# Minibinder variants against a water stress and hypersensitive response protein

The target was the water stress and hypersensitive response domain-containing protein from Brassiceae.

Target sequence: MAETEQKEVEETGSLISGLLDKAKGFFAEKLANIPTPEATVDDVDFKGVTRQGVDYHAKVSVKNPYPQHIPICQISYILKSDTRMIASGTIPDPGSLIANGSTVLDVPVKVPYSIAVSLMKDMCLDWDIDYQLDIGLTIDIPIVGDITIPVSTQGEMKLPSLRDFF

Starting binder: DEALRLAEQDMREFVQVLVDEVIAFAERLMAKTGSEKEKRRIRRSARKHIRLVRRSVAKNPDRLMYYLVIINSAKLQ

Modelled complex:
């Protein structure tokens, strides 16, 4: 009696685990078949140097390929150069992505001082660096809950001239 | 229209994926035993779990259907 009940409890737990794996796989497949939002960096503006590092403002356009406005819970970003993370952060109060269109996000980007100095040592004055911007769009789909859509873009950005400080 | 039709098809597929896993799990358990009594117990349990899967989805389809409609709407764009 108790042995049979324990065996059935263990079997049910294993079945539930298998069912969850199949459910996750099913929805992962469905999500893989929809268009991914695209992001581009339209403009990068040097703002200055602070105690915390070098400040830039980036204008990032995010294309929403969906026929509905997408409410945004959070937008996170990672800025990389040569696969090394050089900045990261979150965008407060991001609003929503307009249906079938582009939404421009004003992204404050702070590059830590030690990283900024390291990049300047590796470059001549007025040198462009290659960057990759990885964006995580966490959206709230009614009924389903939060999902995070990864968005990536690449480009070149100009490092500030150290002459501007003399 | 088309997004709803595709979502209904996806819902039926989802239920079938879960039912197939219950069956596959039961087959794995039965492969481990020679006992016909134990195989009958496993089959009864599998039939019970299949009914629970179908009933659970049929009772509260709205969240899954809404999500599948949104996914298929995006796919059709």
């Amino acid at each position: 009696m108790a042995e049979t009940e324990q065996k059935e409890v263990e079997e049910t737990g294993s079945l539930i685990s298998g069912l969850l794996d199949k459910a996750k796989g099913f929805f992962a497949e469905k999500l893989a078949n929809i268009p991914t939002p695209e992001a581009t960096v339209d403009d990068v503006d040097f703002k200055g140097v602070t105690r915390q590092g070098v400040d830039y403002h980036a204008k990032v356009s995010v294309k929403n390929p969906y026929p509905q406005h997408i409410p945004i819970c959070q937008i996170s970003y990672i800025l990389k150069s040569d696969t090394r993370m050089i900045a990261s952060g979150t965008i407060p109060d991001p609003g929503s992505l307009i249906a079938n269109g582009s939404t421009v996000l004003d992204v404050p980007v702070k590059v830590p001082y030690s990283i900024a100095v390291s990049l300047m040592k590796d470059m001549c004055l007025d040198w462009d660096i290659d960057y990759q911007l990885d964006i995580g769009l966490t959206i709230d789909i009614p009924i389903v809950g939060d999902i995070t859509i990864p968005v990536s873009t690449q480009g070149e950005m100009k490092l500030p001239s150290l002459r501007d400080f003399f | 229209d088309e997004a709803l039709r595709l979502a209904e098809q996806d819902m039926r597929e989802f239920v079938q994926v879960l039912v197939d896993e219950v069956i596959a799990f039961a087959e794995r358990l039965m492969a481990k035993t020679g006992s016909e009594k134990e195989k009958r117990r496993i089959r009864r349990s599998a039939r019970k779990h299949i009914r629970l899967v179908r009933r659970s989805v049929a009772k509260n389809p709205d969240r899954l259907m809404y999500y599948l409609v949104i996914i298929n709407s995006a796919k059709l764009q």

All structures and outcomes described here were predicted by computation, not measured.

## V22I, S56A and I70M

In the binder's first helix, V22 lay against target L15 and L19. In its second, S56 had no stable partner and I70 grazed target Q68.

Predicted binding was improved, and this variant became the template for further changes. I22 kept the same leucines, A56 met target I143, and M70 packed against target Q68 and I70, hydrogen bonding to the Q68 backbone. Added nonpolar contact may have helped, though no single change can be credited.

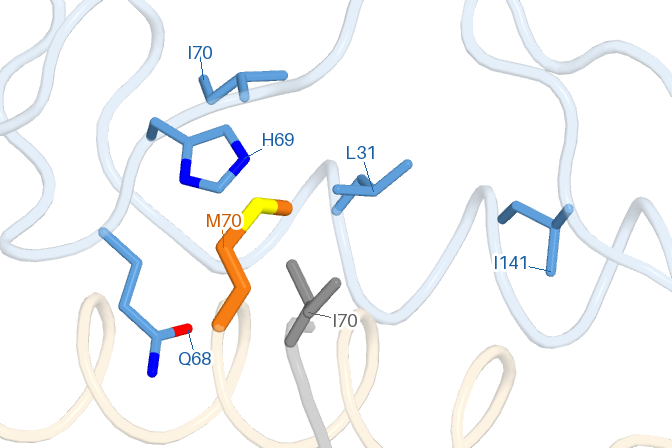
I70M near target Q68 and I70, with the old side chain gray, the new one orange and target residues blue. In every panel, a dashed line is a polar contact in that particular model; only those that persist from model to model count as bonds in the text.

## R55A

Binder R55, in the second helix, made no lasting contact with the target.

Alanine came out behind the template in the prediction. It also found no partner, and binder N60 lost target P142. Any effect of the arginine was probably indirect.

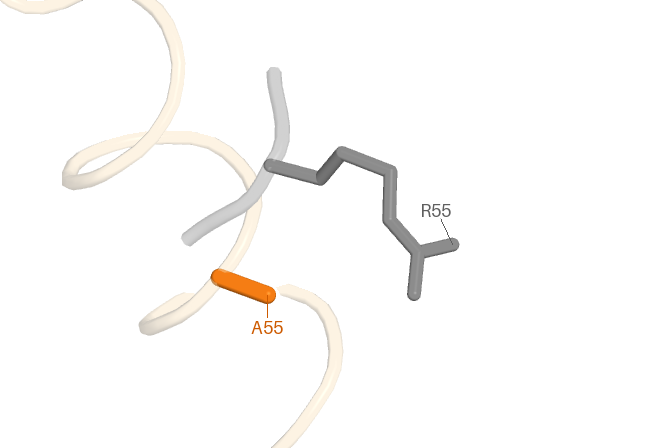
R55A, with no target residue close enough to draw.

## V69T

Binder V69, further along that helix, only brushed target Q68.

Predicted affinity was lower with threonine. T69 had no stable contact, and binder F14, L18 and N60 lost target V144, A23 and P142, respectively. Adding a hydroxyl may have subtly altered how the helices sat.

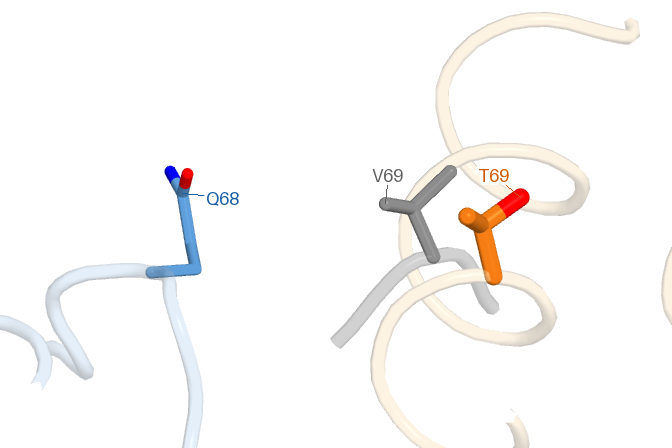
V69T beside target Q68.

## F25H, R55A and V69T

Binder F25, in the first helix, rested on target E11, S14 and L15, while R55 and V69 had little or no contact.

The combination was expected to reduce affinity. H25 hydrogen bonded to target S14 and the backbone of E11 and L15; A55 and T69 stayed unengaged. Those two changes had each been unfavorable alone, leaving the histidine's role unclear.

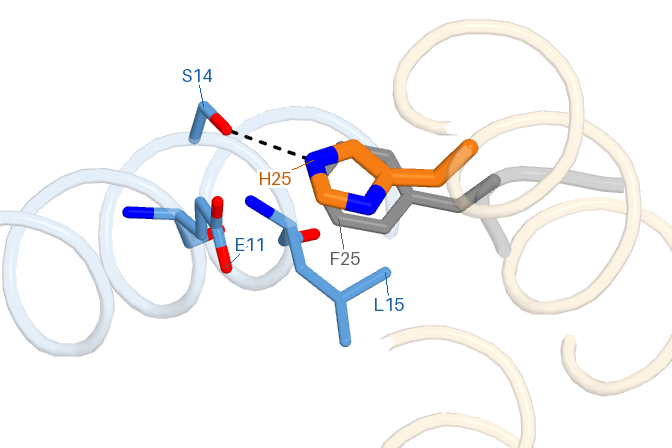
F25H with target E11, S14 and L15.

## F25H, S45L and V69T

This variant replaced binder F25, which covered target E11, S14 and L15, and V69, at the edge of target Q68. It also changed S45, an unpartnered residue in the second helix.

The set was predicted to be damaging. H25 hydrogen bonded to target S14 and the E11 backbone, L45 only skimmed E11, and T69 had no steady partner. The new hydrogen bonds apparently could not offset V69T or other costs.

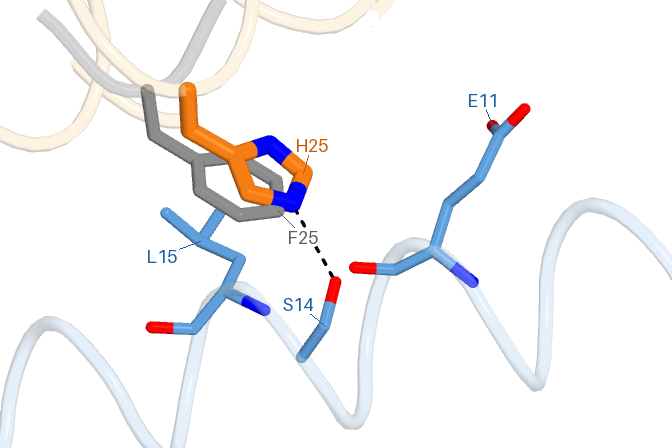
F25H among target E11, S14 and L15.

## P61Y

Binder P61 sat within the second helix without a steady target contact.

Tyrosine was predicted to be advantageous, and the variant became the new template. Y61 had no stable partner either, but binder L64 reached target P142, binder Y66 gained a backbone hydrogen bond to target Q68, and binder D10 packed against target K30 again. Proline cannot donate a helical backbone hydrogen bond, so removing it may have steadied the helix and positioned its neighbors.

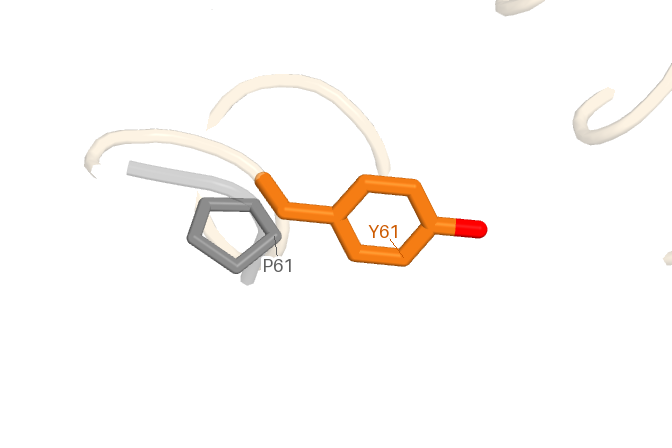
P61Y, with no target residue near enough to show.

## F14H, E21A and A74I

In the binder's first helix, F14 nestled among target A23, F26, F27 and V144, and E21 lay along G18, L19 and K22. Binder A74, late in the second helix, touched target I34 and Y66.

Predicted binding was greatly reduced, and the variant could not be placed reliably on the target. A polar histidine in the hydrophobic patch was a plausible cause, but lost packing at 21 or crowding at 74 could also have contributed.

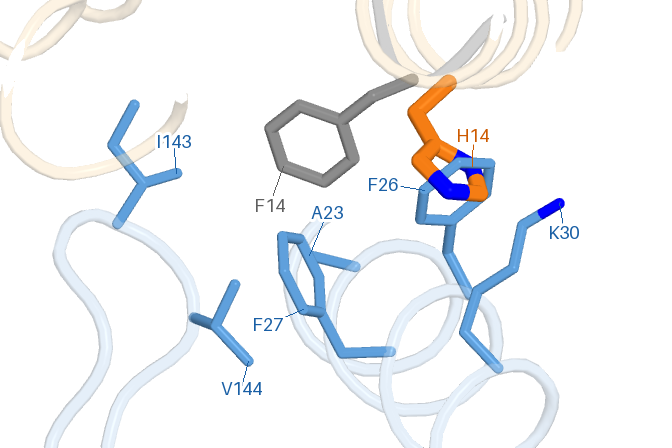
F14H laid onto the template's pose, near target A23, F26, F27 and V144.

## E21M

Binder E21 ran alongside target G18, L19 and K22.

Methionine left predicted binding essentially unchanged, so the template stayed. M21 kept those neighbors and added target L15, while binder I22 lost L15. The position seemed to use the side chain's length more than its charge.

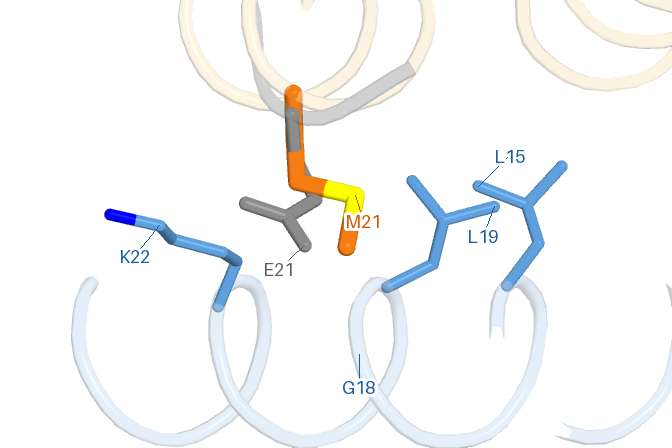
E21M with target L15, G18, L19 and K22.

## M70Y

Binder M70 leaned on target Y66 and Q68 and hydrogen bonded to the Q68 backbone.

The tyrosine variant fell behind in the prediction. Y70 packed against target Y66, Q68 and I70 but lacked the hydrogen bond. A rigid ring may have fitted this loop less well than an aliphatic chain.

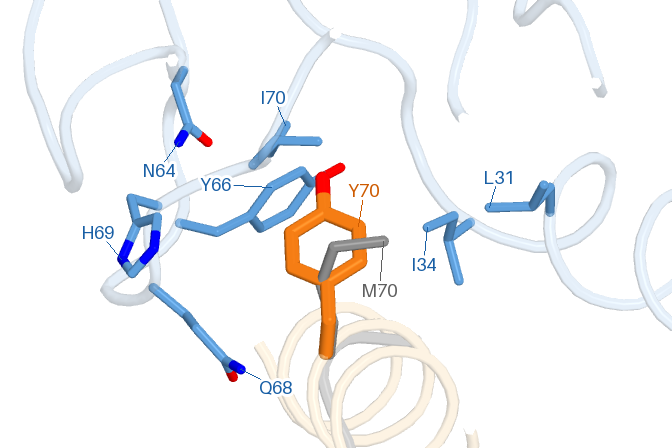
M70Y beside target Y66, Q68 and I70.

## L18K, R41I and N60Q

Binder L18, in the first helix, contacted target L19 and A23. In the second, R41 formed salt bridges with target E8 and E11, close to K7, and N60 touched target P142.

Predicted affinity was far lower, and no trustworthy arrangement of the complex emerged. Placing a charge against nonpolar residues and removing the salt bridges were both likely liabilities, though the changes were not tested separately.

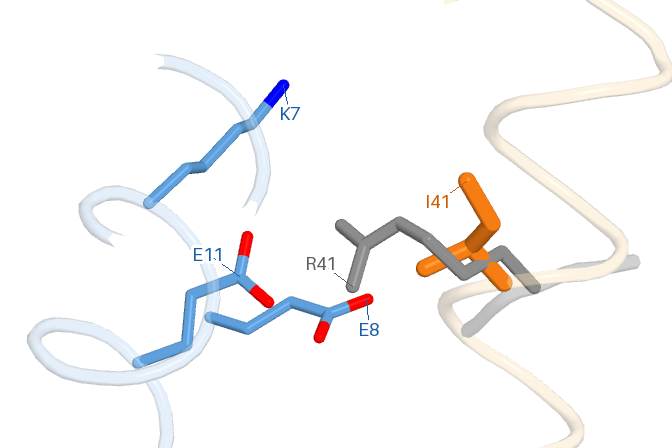
R41I overlaid on the template's pose, with target K7, E8 and E11.

## V17I, V57W and L68F

Binder V17, in the first helix, touched target K22. In the second, V57 met target I143 and L68 met F27.

These changes were predicted to be tolerated, without displacing the template. I17 and F68 both added target F26, but W57 only grazed I143, and binder E13 lost its salt bridge to target K30. Gains and losses may have canceled.

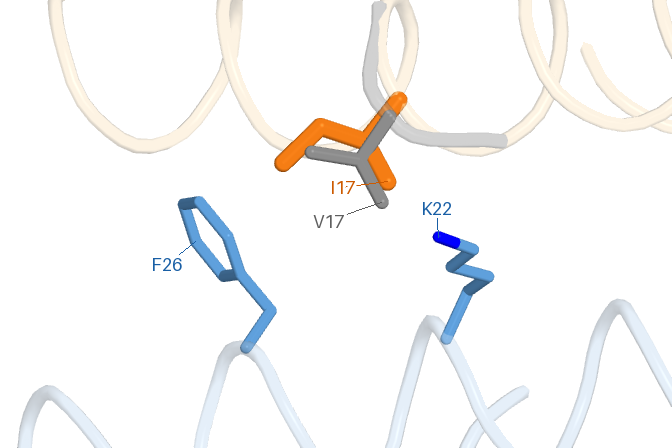
V17I with target K22 and F26.

## F25K, Y66L and A74L

Binder F25 covered target E11, S14 and L15. In the second helix, binder Y66 packed against target Q68 and P71 and hydrogen bonded to Q68 and H69, while A74 touched target I34 and Y66.

Predicted binding was reduced. K25 hydrogen bonded to S14 and kept L15 but lost E11, L66 merely brushed Q68, and L74 retained the alanine's partners. Losing the tyrosine's hold on the loop probably mattered, although it was not isolated.

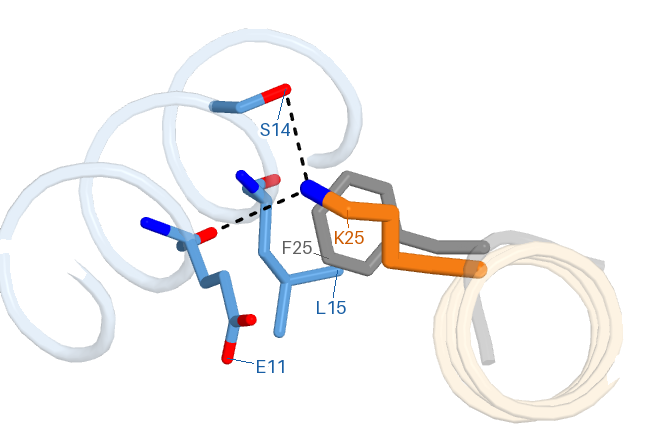
F25K near target E11, S14 and L15.

## E2I, A3V and M70I

Binder E2 and A3, at the start of the first helix, had no stable partners. M70 contacted target Y66 and Q68, including the Q68 backbone.

The variant came out level in the prediction and was not carried forward. I2 and V3 stayed unengaged, and binder I70 kept only packing against Q68. This suggested that neither methionine nor its hydrogen bond was essential.

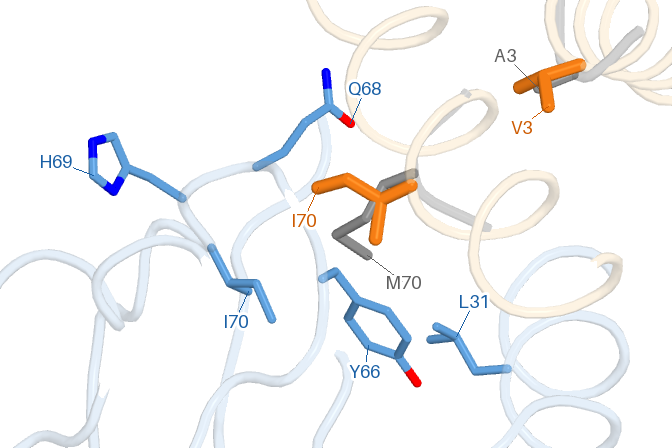
M70I and A3V, with target Y66, Q68 and I70 among the residues drawn.

## L29K

Binder L29, late in the first helix, rested against target E11.

Predicted affinity was about the same with lysine, and the template was kept. K29 added a salt bridge to E11, while binder R41 stopped packing against target E8. Water competes for surface charges, which may explain the lack of benefit.

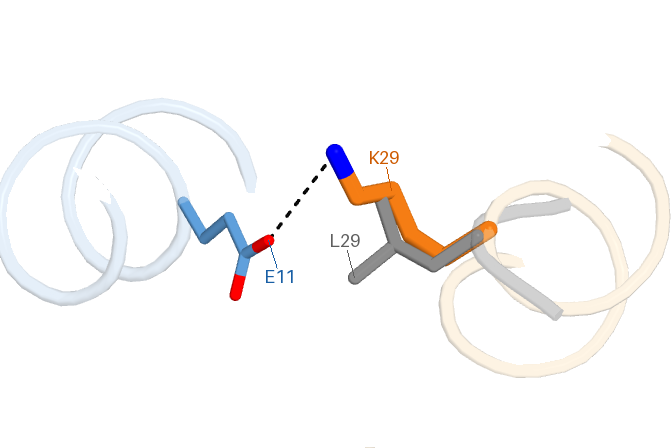
L29K beside target E11.

## H49F

Binder H49, in the second helix, contacted target L15.

Phenylalanine was expected to leave affinity much as it was, so the template stood. F49 touched target T12 as well as L15, while binder M70 lost its hydrogen bond to target Q68. Either ring appeared adequate to cover the leucine.

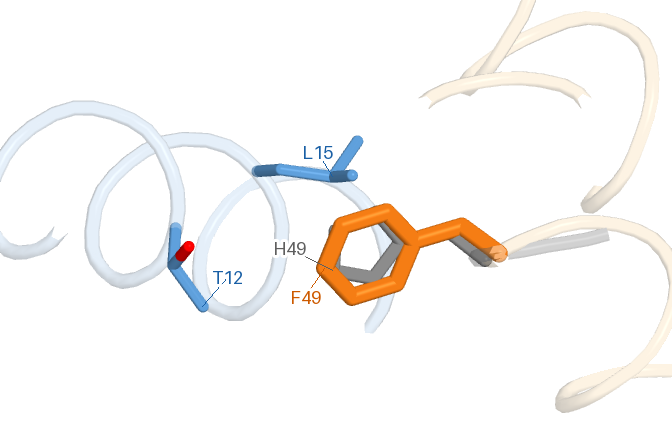
H49F with target T12 and L15.

## Final design

The best design carried V22I, S56A, I70M and P61Y. Its predicted binding was greatly improved over the start, with a confidently modelled interface.

Final binder: DEALRLAEQDMREFVQVLVDEIIAFAERLMAKTGSEKEKRRIRRSARKHIRLVRRAVAKNYDRLMYYLVMINSAKLQ

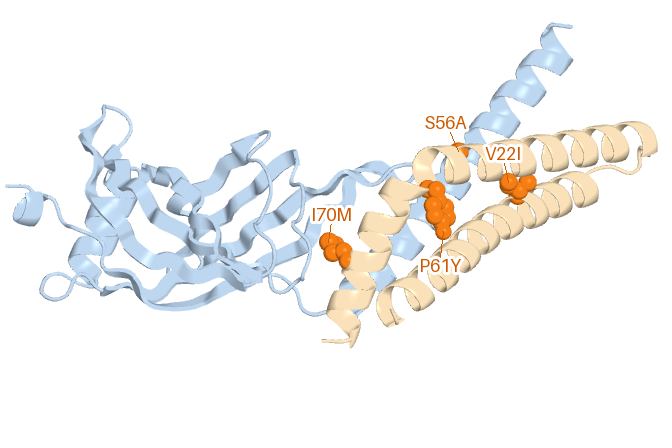
The final complex, with the target pale blue, the binder pale orange and side chains differing from the start as orange spheres.

## What the predictions favored

The predictions favored a hydrophobic face along the target's helix, with binder F14, L18, I22, F25 and L68 covering target L15, L19, A23, F26 and F27. Variants with polar or charged residues at 14, 18 or 25 all fell behind, although each carried other changes. At the edges, binder R41 paired with target E8 and E11, and binder D10 and E13 with target K30.

The binder's second helix appeared to work best without proline at 61. It offered nonpolar A56, V57, L64 and Y67 to the target's I139–I143 stretch, and I71 and A74 to target I34. Against the target's Y66–P71 loop, the predictions favored a hydrogen-bonding tyrosine at binder position 66 and methionine or isoleucine at 70.

Changes to avoid were M70Y, R55A and V69T, even though the latter two sites had little direct contact. Extra packing or an extra salt bridge at binder positions 21, 29 and 49 brought no predicted gain.